Q: The target is a NodB homology domain-containing protein from an unclassified Microbacterium: MVGAVRRASPFFRSVTAIRTLEPVVVLTLDDGPDPEWTPKILDVLDARGATATFFVLLTRTRTHPELVRRILDAGHEVALHGTDHRNLSTIPRDELDRILSDGRAELESTTGRPVRWYRPPYGALSVGTWRSVRRAGMTPVLWTTSVLDGGDASHERRIERATDRIARGAIVLAHDSRAGIHDGVDDPPISPFDRAALIADVLDAYAARGLRTVSLARAAERGRLRRRTILVG

The starting design is a 76-residue minibinder: VFDKLLEELDEFDRKIFEGFIRVAENGDFDDDDDYDDDEKEKLFRLYLKDVFSDYGLSDEFFEEIIEEFRELLRRR

Folding the sequences together gives this model.
């Protein structure tokens, strides 16, 4: 029996997973493109027949439009992480609406594709910034789990986090770069590590569990968005 | 008093506001979350606070809308 037509909920929800029967997970990569790491991670993905979704910063796409093309040509998805990496709550509302609308349009012009997904810097949304993202026509996307690459951790700790209770439909947060001064922020540095080796080992661990890695759009074609109310300051 | 607010809102916010009214009248249909009435009111307050600031609407009108929403939840 097919259920009733789903009605939109007003509860400021963000996508955190995909409800699916397919044995897939969604790897997502924030803060790129990065001339050092993005090409290496593309090679890792290609070698494993995996696809991913790259949440990009416009500060980066402006200087590396060729890398955006390379991501798309390899069969991956591009989505918006912001014009820069500022917490949206620090931006006046009327300016924010324009920044998000203009940012979506700019990325659509660069990619030649519709831009559906937005991930807020720091995962931070209030009701107001959520409203601004939705007014710009984008769906906010957070995550189920991460590879723990936003701070200092051992390689083994990162793999442990990425695999702990991993299950079909998970959206996995990772990063192919780290936002810095050129992206409007001055967050404390973290110890350098091999981002490509981390992604390779994470993908291999998922494959050993029978999980294929696909882009968010591809997972959503055969599943249903799972949404949660997650609001932070 | 809801009709008075609806006249102020653009189409985007009207749809969200009407969504809150539907949930208050009929209950939440979303199978991922299940909110009790206190949580529904809390989320509505957060929404309304942001909308009133954005549209420059008065605190007195805000409280009228909140009370009407509470009454709607009680009448179910």
């Amino acid at each position: 029996m097919v259920g009733a037509v789903r009605r939109a909920s007003p509860f400021f929800r963000s996508v955190t997973a995909i409800r699916t029967l397919e044995p897939v997970v969604v790897l997502t990569l924030d803060d790129g493109p990065d001339p050092e790491w993005t090409p290496k991670i593309l090679d890792v993905l290609d070698a494993r027949g995996a696809t991913a979704t790259f949440f990009v910063l416009l500060t980066r796409t402006r200087t590396h439009p060729e890398l955006v093309r390379r991501i798309l040509d390899a069969g991956h998805e591009v989505a918006l992480h912001g014009t820069d990496h500022r917490n949206l709550s620090t931006i006046p509302r009327d300016e924010l609406d324009r920044i998000l609308s203009d940012g979506r349009a700019e990325l659509e012009s660069t990619t030649g594709r519709p831009v559906r997904w937005y991930r807020p810097p720091y995962g931070a949304l209030s009701v107001g910034t959520w409203r601004s993202v939705r007014r710009a026509g984008m769906t906010p996307v957070l995550w189920t789990t991460s590879v723990l690459d936003g701070g200092d951790a051992s390689h083994e700790r990162r793999i442990e986090r990425a695999t702990d209770r991993i299950a079909r439909g998970a959206i996995v947060l990772a990063h192919d770069s780290r936002a810095g001064i050129h992206d409007g922020v001055d967050d404390p540095p973290i110890s350098p590590f091999d981002r490509a080796a981390l992604i390779a080992d994470v993908l291999d661990a998922y494959a050993a569990r029978g999980l294929r890695t696909v882009s968010l759009a591809r997972a959503a074609e055969r599943g249903r968005l799972r949404r949660r109310t997650i609001l932070v300051g | 008093v809801f009709d008075k607010l609806l006249e102020e809102l653009d189409e985007f916010d009207r749809k969200i506001f009407e969504g809150f009214i539907r949930v208050a009248e009929n209950g939440d249909f979303d199978d991922d979350d299940d909110y009790d009435d206190d949580e529904k009111e809390k989320l509505f307050r957060l929404y309304l606070k942001d909308v009133f600031s954005d549209y420059g609407l008065s605190d007195e009108f805000f409280e009228e809308i909140i009370e009407e929403f509470r009454e709607l939840l009680r009448r179910r």

Where do they meet?

A: Binder aspartates pair with target arginines, including Arg13, Arg93, Arg131 and Arg135, while hydrophobic side chains cover target Phe11 and Phe12. All structures and binding changes here are computed, not measured.

Q: Binder Phe29 touches target Arg6, Asp30 pairs with target Arg13, and Tyr47 lies against target Phe12 and Arg131. Do Phe29Glu, Asp30Tyr and Tyr47Trp make the binder stick better?

A: No, predicted binding stays roughly level, so the start remains the running best. Glu29 has no steady partner, Tyr30 meets target Arg7, and Trp47 meets target Phe12 and Val127. New packing may offset lost salt bridges.

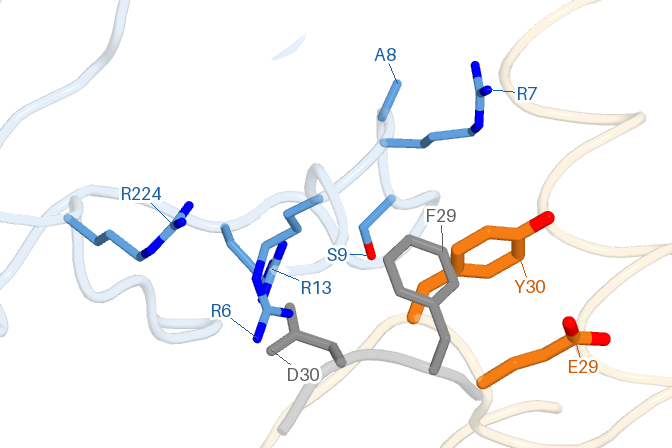
Asp30Tyr and Phe29Glu near target Arg6, Arg7 and Arg13, with old side chains gray, new ones orange and target residues blue. Dashes in these pictures mark polar contacts in a single prediction; the description keeps to bonds found in a majority of the models.

Q: Binder Phe20 covers target Pro10, Phe11 and Phe12, Arg22 sits near target Arg7, and Asn26 has no steady contact. Could Phe20Ile, Arg22Thr and Asn26Ser, all in helix 2, boost affinity?

A: No, predicted binding falls sharply. Ile20 keeps the same partners, while Thr22 and Ser26 have none. Isoleucine may fill this aromatic patch less well than a ring.

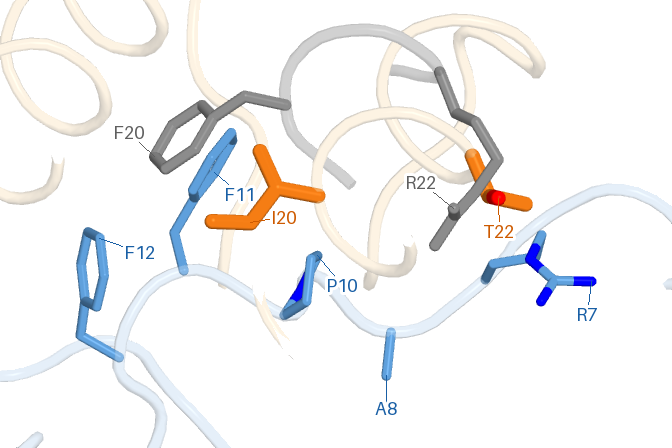
Phe20Ile and Arg22Thr near target Arg7, Pro10, Phe11 and Phe12.

Q: Binder Phe12 rests on target Arg131, Arg134 and Arg135, Phe29 on target Arg6, and Asp32 bonds to target Arg19, Arg227 and Arg228. True or false: Phe12Val, Phe29Leu and Asp32Tyr would favor binding.

A: False; they strongly disfavor it in the model. The binder shifts, Val12 loses target Arg131, and Leu29 and Tyr32 find no steady partners. Either the lost packing or the lost polar bonds could be responsible.

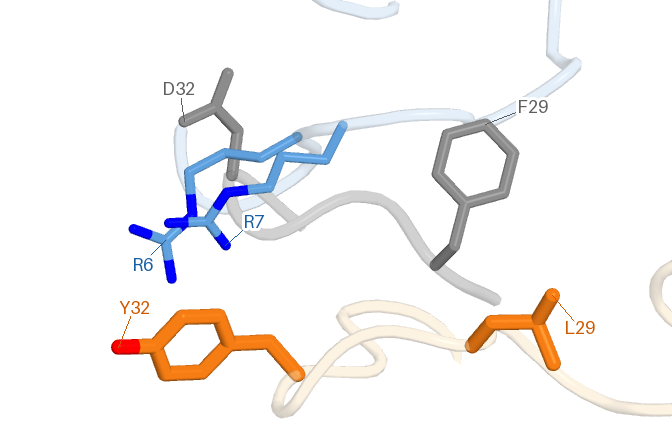
Asp32Tyr and Phe29Leu near target Arg6 and Arg7, with the old binder laid onto the new pose.

Q: Binder Asp31 grazes target Arg19, Tyr35 touches target Phe11 and hydrogen-bonds to target Thr229, and Lys40 brushes target Phe11. How do Asp31Glu, Tyr35Phe and Lys40Ile change binding?

A: They boost predicted binding, and this variant becomes the running best. Phe35 lies against target Phe11 and Thr229, Ile40 skims target Phe11, and Glu31 has no steady contact. Less polar surroundings may suit that target ring, though no edit can be credited alone.

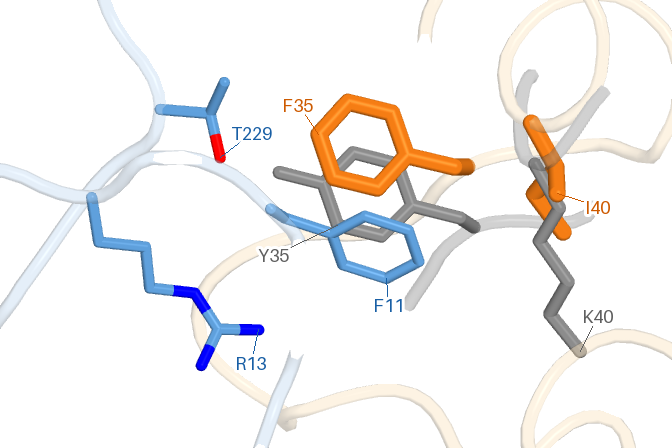
Tyr35Phe and Lys40Ile near target Phe11, Arg13 and Thr229.

Q: Binder Asp32 pairs with target Arg19, Phe35 touches target Phe11 and Thr229, and Leu43 covers both target phenylalanines. Do Asp32Trp, Phe35Leu and Leu43Tyr tighten binding?

A: No, predicted binding is far worse. The pose moves, Trp32 and Leu35 disengage, and Tyr43 meets target Leu231 instead. The hydrophobic cluster around target Phe11 appears to come apart.

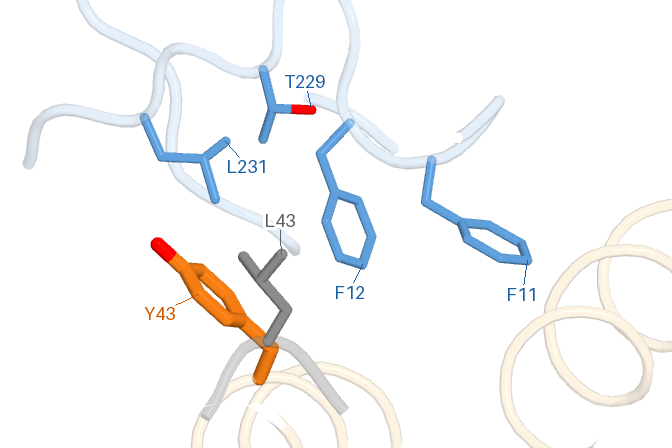
Leu43Tyr near target Phe11, Phe12, Thr229 and Leu231.

Q: Binder Asp13 bridges target Arg131 and Arg135, Arg22 grazes target Ala8, and Asp32 pairs with target Arg19. Could Asp13Ile, Arg22Val and Asp32Ser raise affinity?

A: No, a large drop is predicted. The model cannot place this variant reliably, so its contacts are unknown. Removing two acids that pair with arginines is a plausible cause.

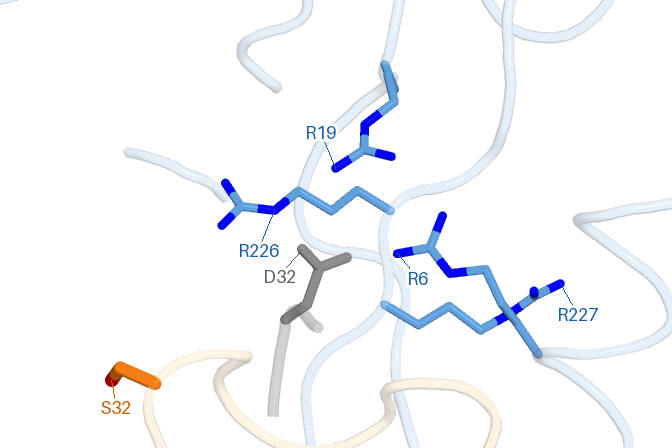
Asp32Ser near target Arg19, Arg226 and Arg227, with the variant laid onto the earlier pose.

Q: Binder Phe12 rests on its three target arginines, Leu46 touches target Val127, and Asp54 bridges target Arg93 and Arg131. True or false: Phe12Trp, Leu46Gln and Asp54Lys would favor binding.

A: False; computed binding is much weaker, and no trustworthy pose emerges. Lys54 would bring positive charge toward arginines, and the bulkier Trp12 and polar Gln46 may disturb packing.

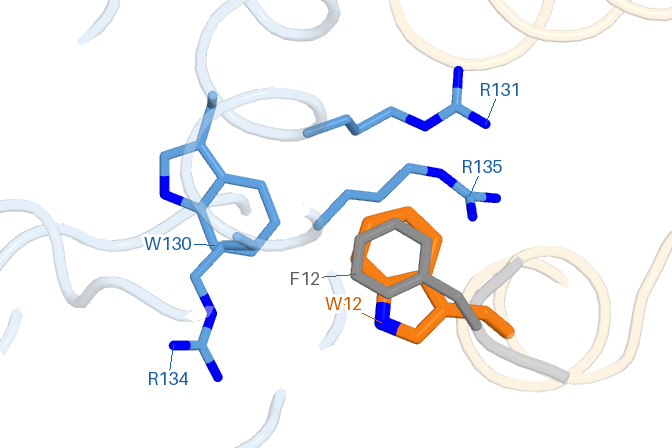
Binder Phe12Trp near target Trp130, Arg131, Arg134 and Arg135.

Q: Binder Phe12 and Asp54 have those same partners, and Asp30 contacts target Arg6 and Arg13. What do Phe12Ile, Asp30Asn and Asp54Glu do to binding?

A: They severely erode predicted binding. Ile12 loses target Arg131, and Asn30 touches target Arg13 without a salt bridge. Glu54 adds a bridge to target Arg135 but approaches target Asp97. The losses and that repulsion probably outweigh the gain.

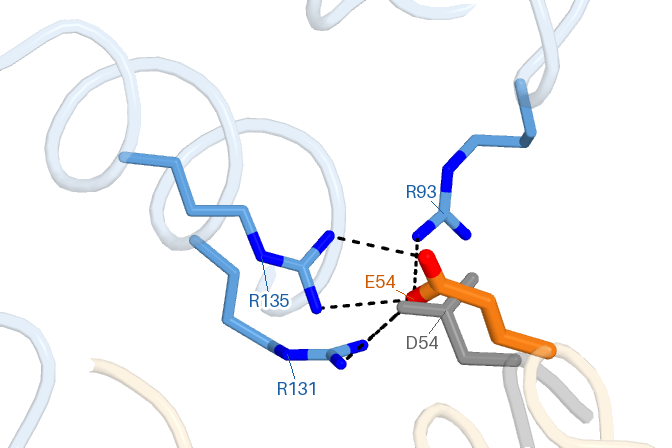
Asp54Glu near target Arg93, Arg131 and Arg135.

Q: With binder Phe12 and Asp30 on their target arginines and Leu46 on target Val127, do Phe12Tyr, Asp30Gln and Leu46Ile improve the grip?

A: No, modelled binding is far worse. In a shifted pose, Ile46 keeps target Val127, but Tyr12 loses target Arg131 and Gln30 disengages. The added hydroxyl or the missing charge may be responsible.

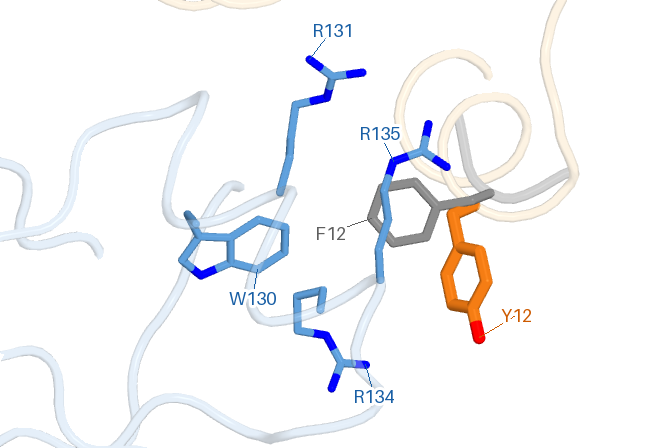
Binder Phe12Tyr near target Trp130, Arg131, Arg134 and Arg135.

Q: Binder Gly19 grazes target Pro10, Ile40 skims target Phe11, and Leu43 covers both target phenylalanines. Could Gly19Asp, Ile40Val and Leu43Val boost affinity?

A: No, they are expected to reduce it. The binder shifts, Asp19 brushes target Phe11, Val40 loses contact, and Val43 keeps both partners. Shorter side chains on helix 3 may fit less snugly, and aspartate may suit this nonpolar patch poorly.

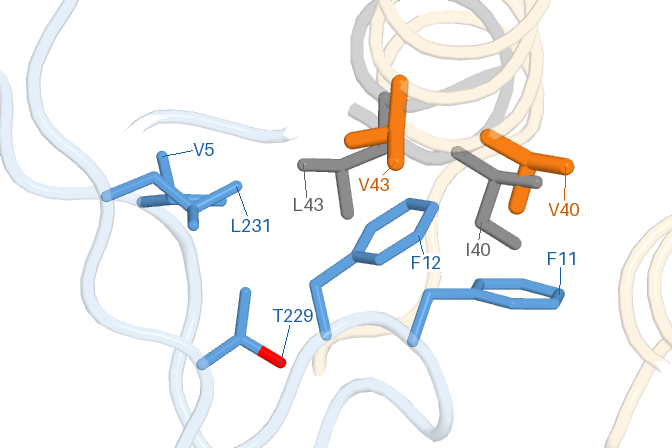
Leu43Val and Ile40Val near target Phe11, Phe12 and Leu231.

Q: Binder Phe12 lies on three target arginines, Asp32 pairs with target Arg19, and Ile40 skims target Phe11. True or false: Phe12Tyr, Asp32Ser and Ile40Val would favor binding.

A: False; the prediction is far weaker binding. The pose changes, Tyr12 keeps only target Arg135, and Ser32 and Val40 lose touch. Binder Asp30 also loses its bridge to target Arg13, so the damage seems spread across the interface.

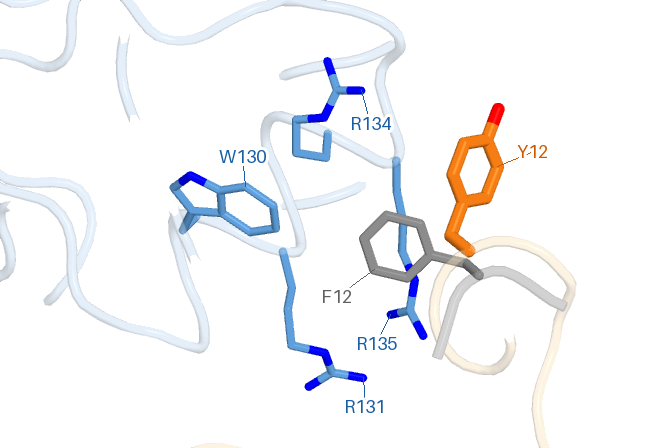
Binder Phe12Tyr beside target Arg131, Arg134 and Arg135.

Q: Binder Phe35 and Leu43 both touch target Phe11, and Asp54 bridges target Arg93 and Arg131. How do Phe35Lys, Leu43Lys and Asp54Tyr change binding?

A: They erode it in the model. Lys35 disengages, Lys43 lies along target Phe11, Phe12 and Thr229, and Tyr54 rests on target Arg93 and Arg135. Losing a ring at 35 and an acid at 54 probably costs more than the new contacts return.

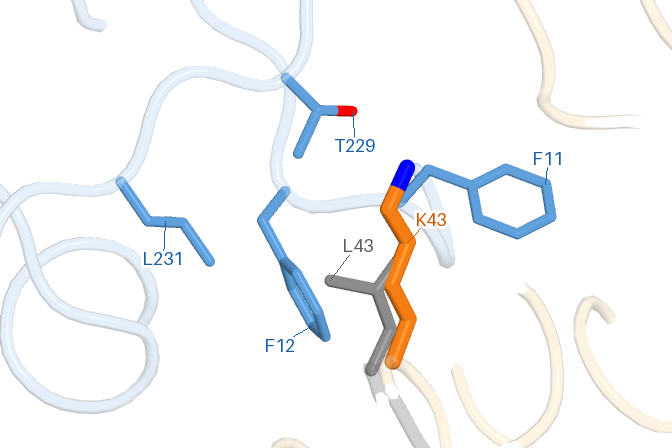
Leu43Lys near target Phe11, Phe12, Thr229 and Leu231.

Q: Binder Glu8, in helix 1, has no steady contact, Asp33 pairs with target Arg13, and Tyr47 touches target Phe12, Val127 and Arg131. Do Glu8Lys, Asp33Glu and Tyr47Phe make the binder stick better?

A: Yes, predicted binding improves, making this variant the running best. Glu33 trades its salt bridge for packing against target Arg228 and Thr229, with hydrogen bonds to that threonine's backbone and side chain. Phe47 keeps target Phe12 and Arg131, and Lys8 has no steady partner. Glutamate's longer reach may explain the gain, though no variant isolates it.

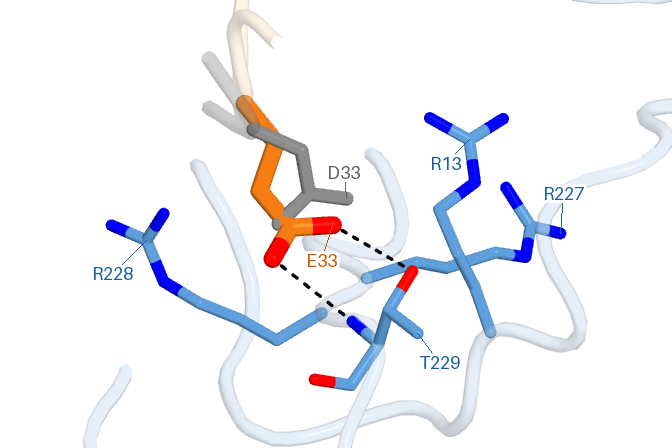
Asp33Glu near target Arg13, Arg228 and Thr229.

Q: Binder Arg22 grazes target Arg7 and Ala8, Asp30 pairs with target Arg13, and Phe35 touches target Phe11. Could Arg22Glu, Asp30Leu and Phe35Ser raise affinity?

A: No, computed binding declines. Glu22 has no steady contact, Leu30 meets target Ala8 and Ser9, and Ser35 only brushes target Ala8. These contacts seem a poor exchange for a salt bridge and aromatic packing.

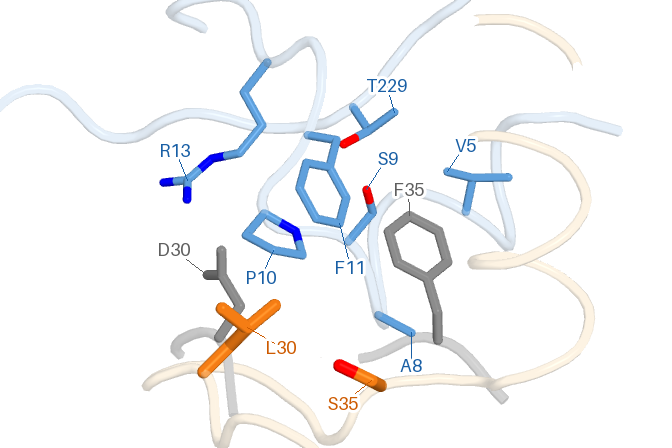
Asp30Leu and Phe35Ser near target Ala8, Ser9, Phe11 and Arg13.

Q: Binder Asp13 bridges target Arg131 and Arg135, Lys15 grazes target Ala8, and Phe20 covers target Pro10, Phe11 and Phe12. True or false: Asp13Gln, Lys15Leu and Phe20Val would favor binding.

A: False; they are predicted to disfavor it strongly, and the binder's placement is uncertain. Helix 2 may lose its hold on both the charged and the aromatic patch.

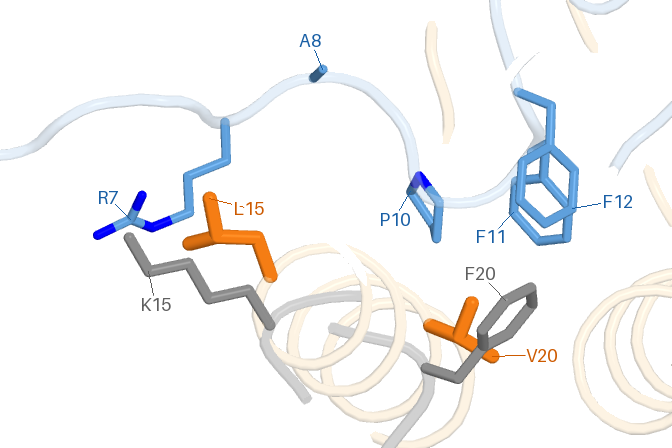
Phe20Val and Lys15Leu near target Ala8, Pro10, Phe11 and Phe12.

Q: Which design is best overall?

A: The one carrying Glu8Lys, Asp31Glu, Asp33Glu, Tyr35Phe, Lys40Ile and Tyr47Phe, predicted to bind far better than the start: VFDKLLEKLDEFDRKIFEGFIRVAENGDFDEDEDFDDDEIEKLFRLFLKDVFSDYGLSDEFFEEIIEEFRELLRRR

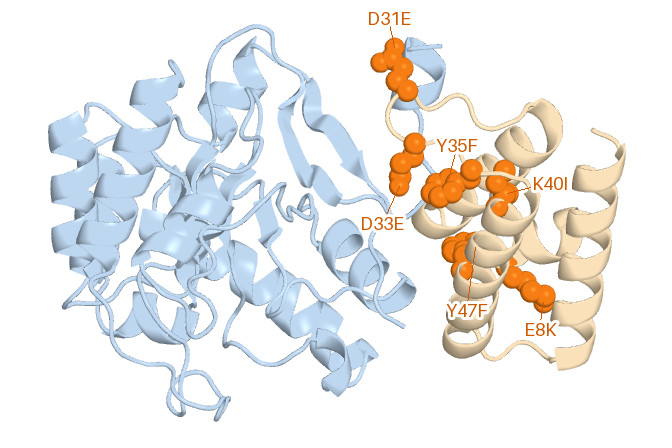
The final complex, with the target pale blue, the binder pale orange and changed side chains as orange spheres.

Q: What does this target want from a binder?

A: The predictions favor hydrophobic cover for target Phe11 and Phe12, supplied by binder Ile16, Phe20, Val23, Phe35, Ile40, Leu43 and Phe47. They favor acids at binder positions 10, 13, 50 and 54, facing target Arg93, Arg131 and Arg135, with binder Phe12 lying across target Arg131, Arg134 and Arg135. In the binder's loop, Asp30 and Asp32 pair with target Arg13 and Arg19, and Glu33 reaches target Thr229.

The predictions argue against replacing binder Phe12, shrinking the hydrophobic cluster, or removing the acids at 13, 32 and 54. Every variant doing so fares worse, although each carries other edits that may share the blame.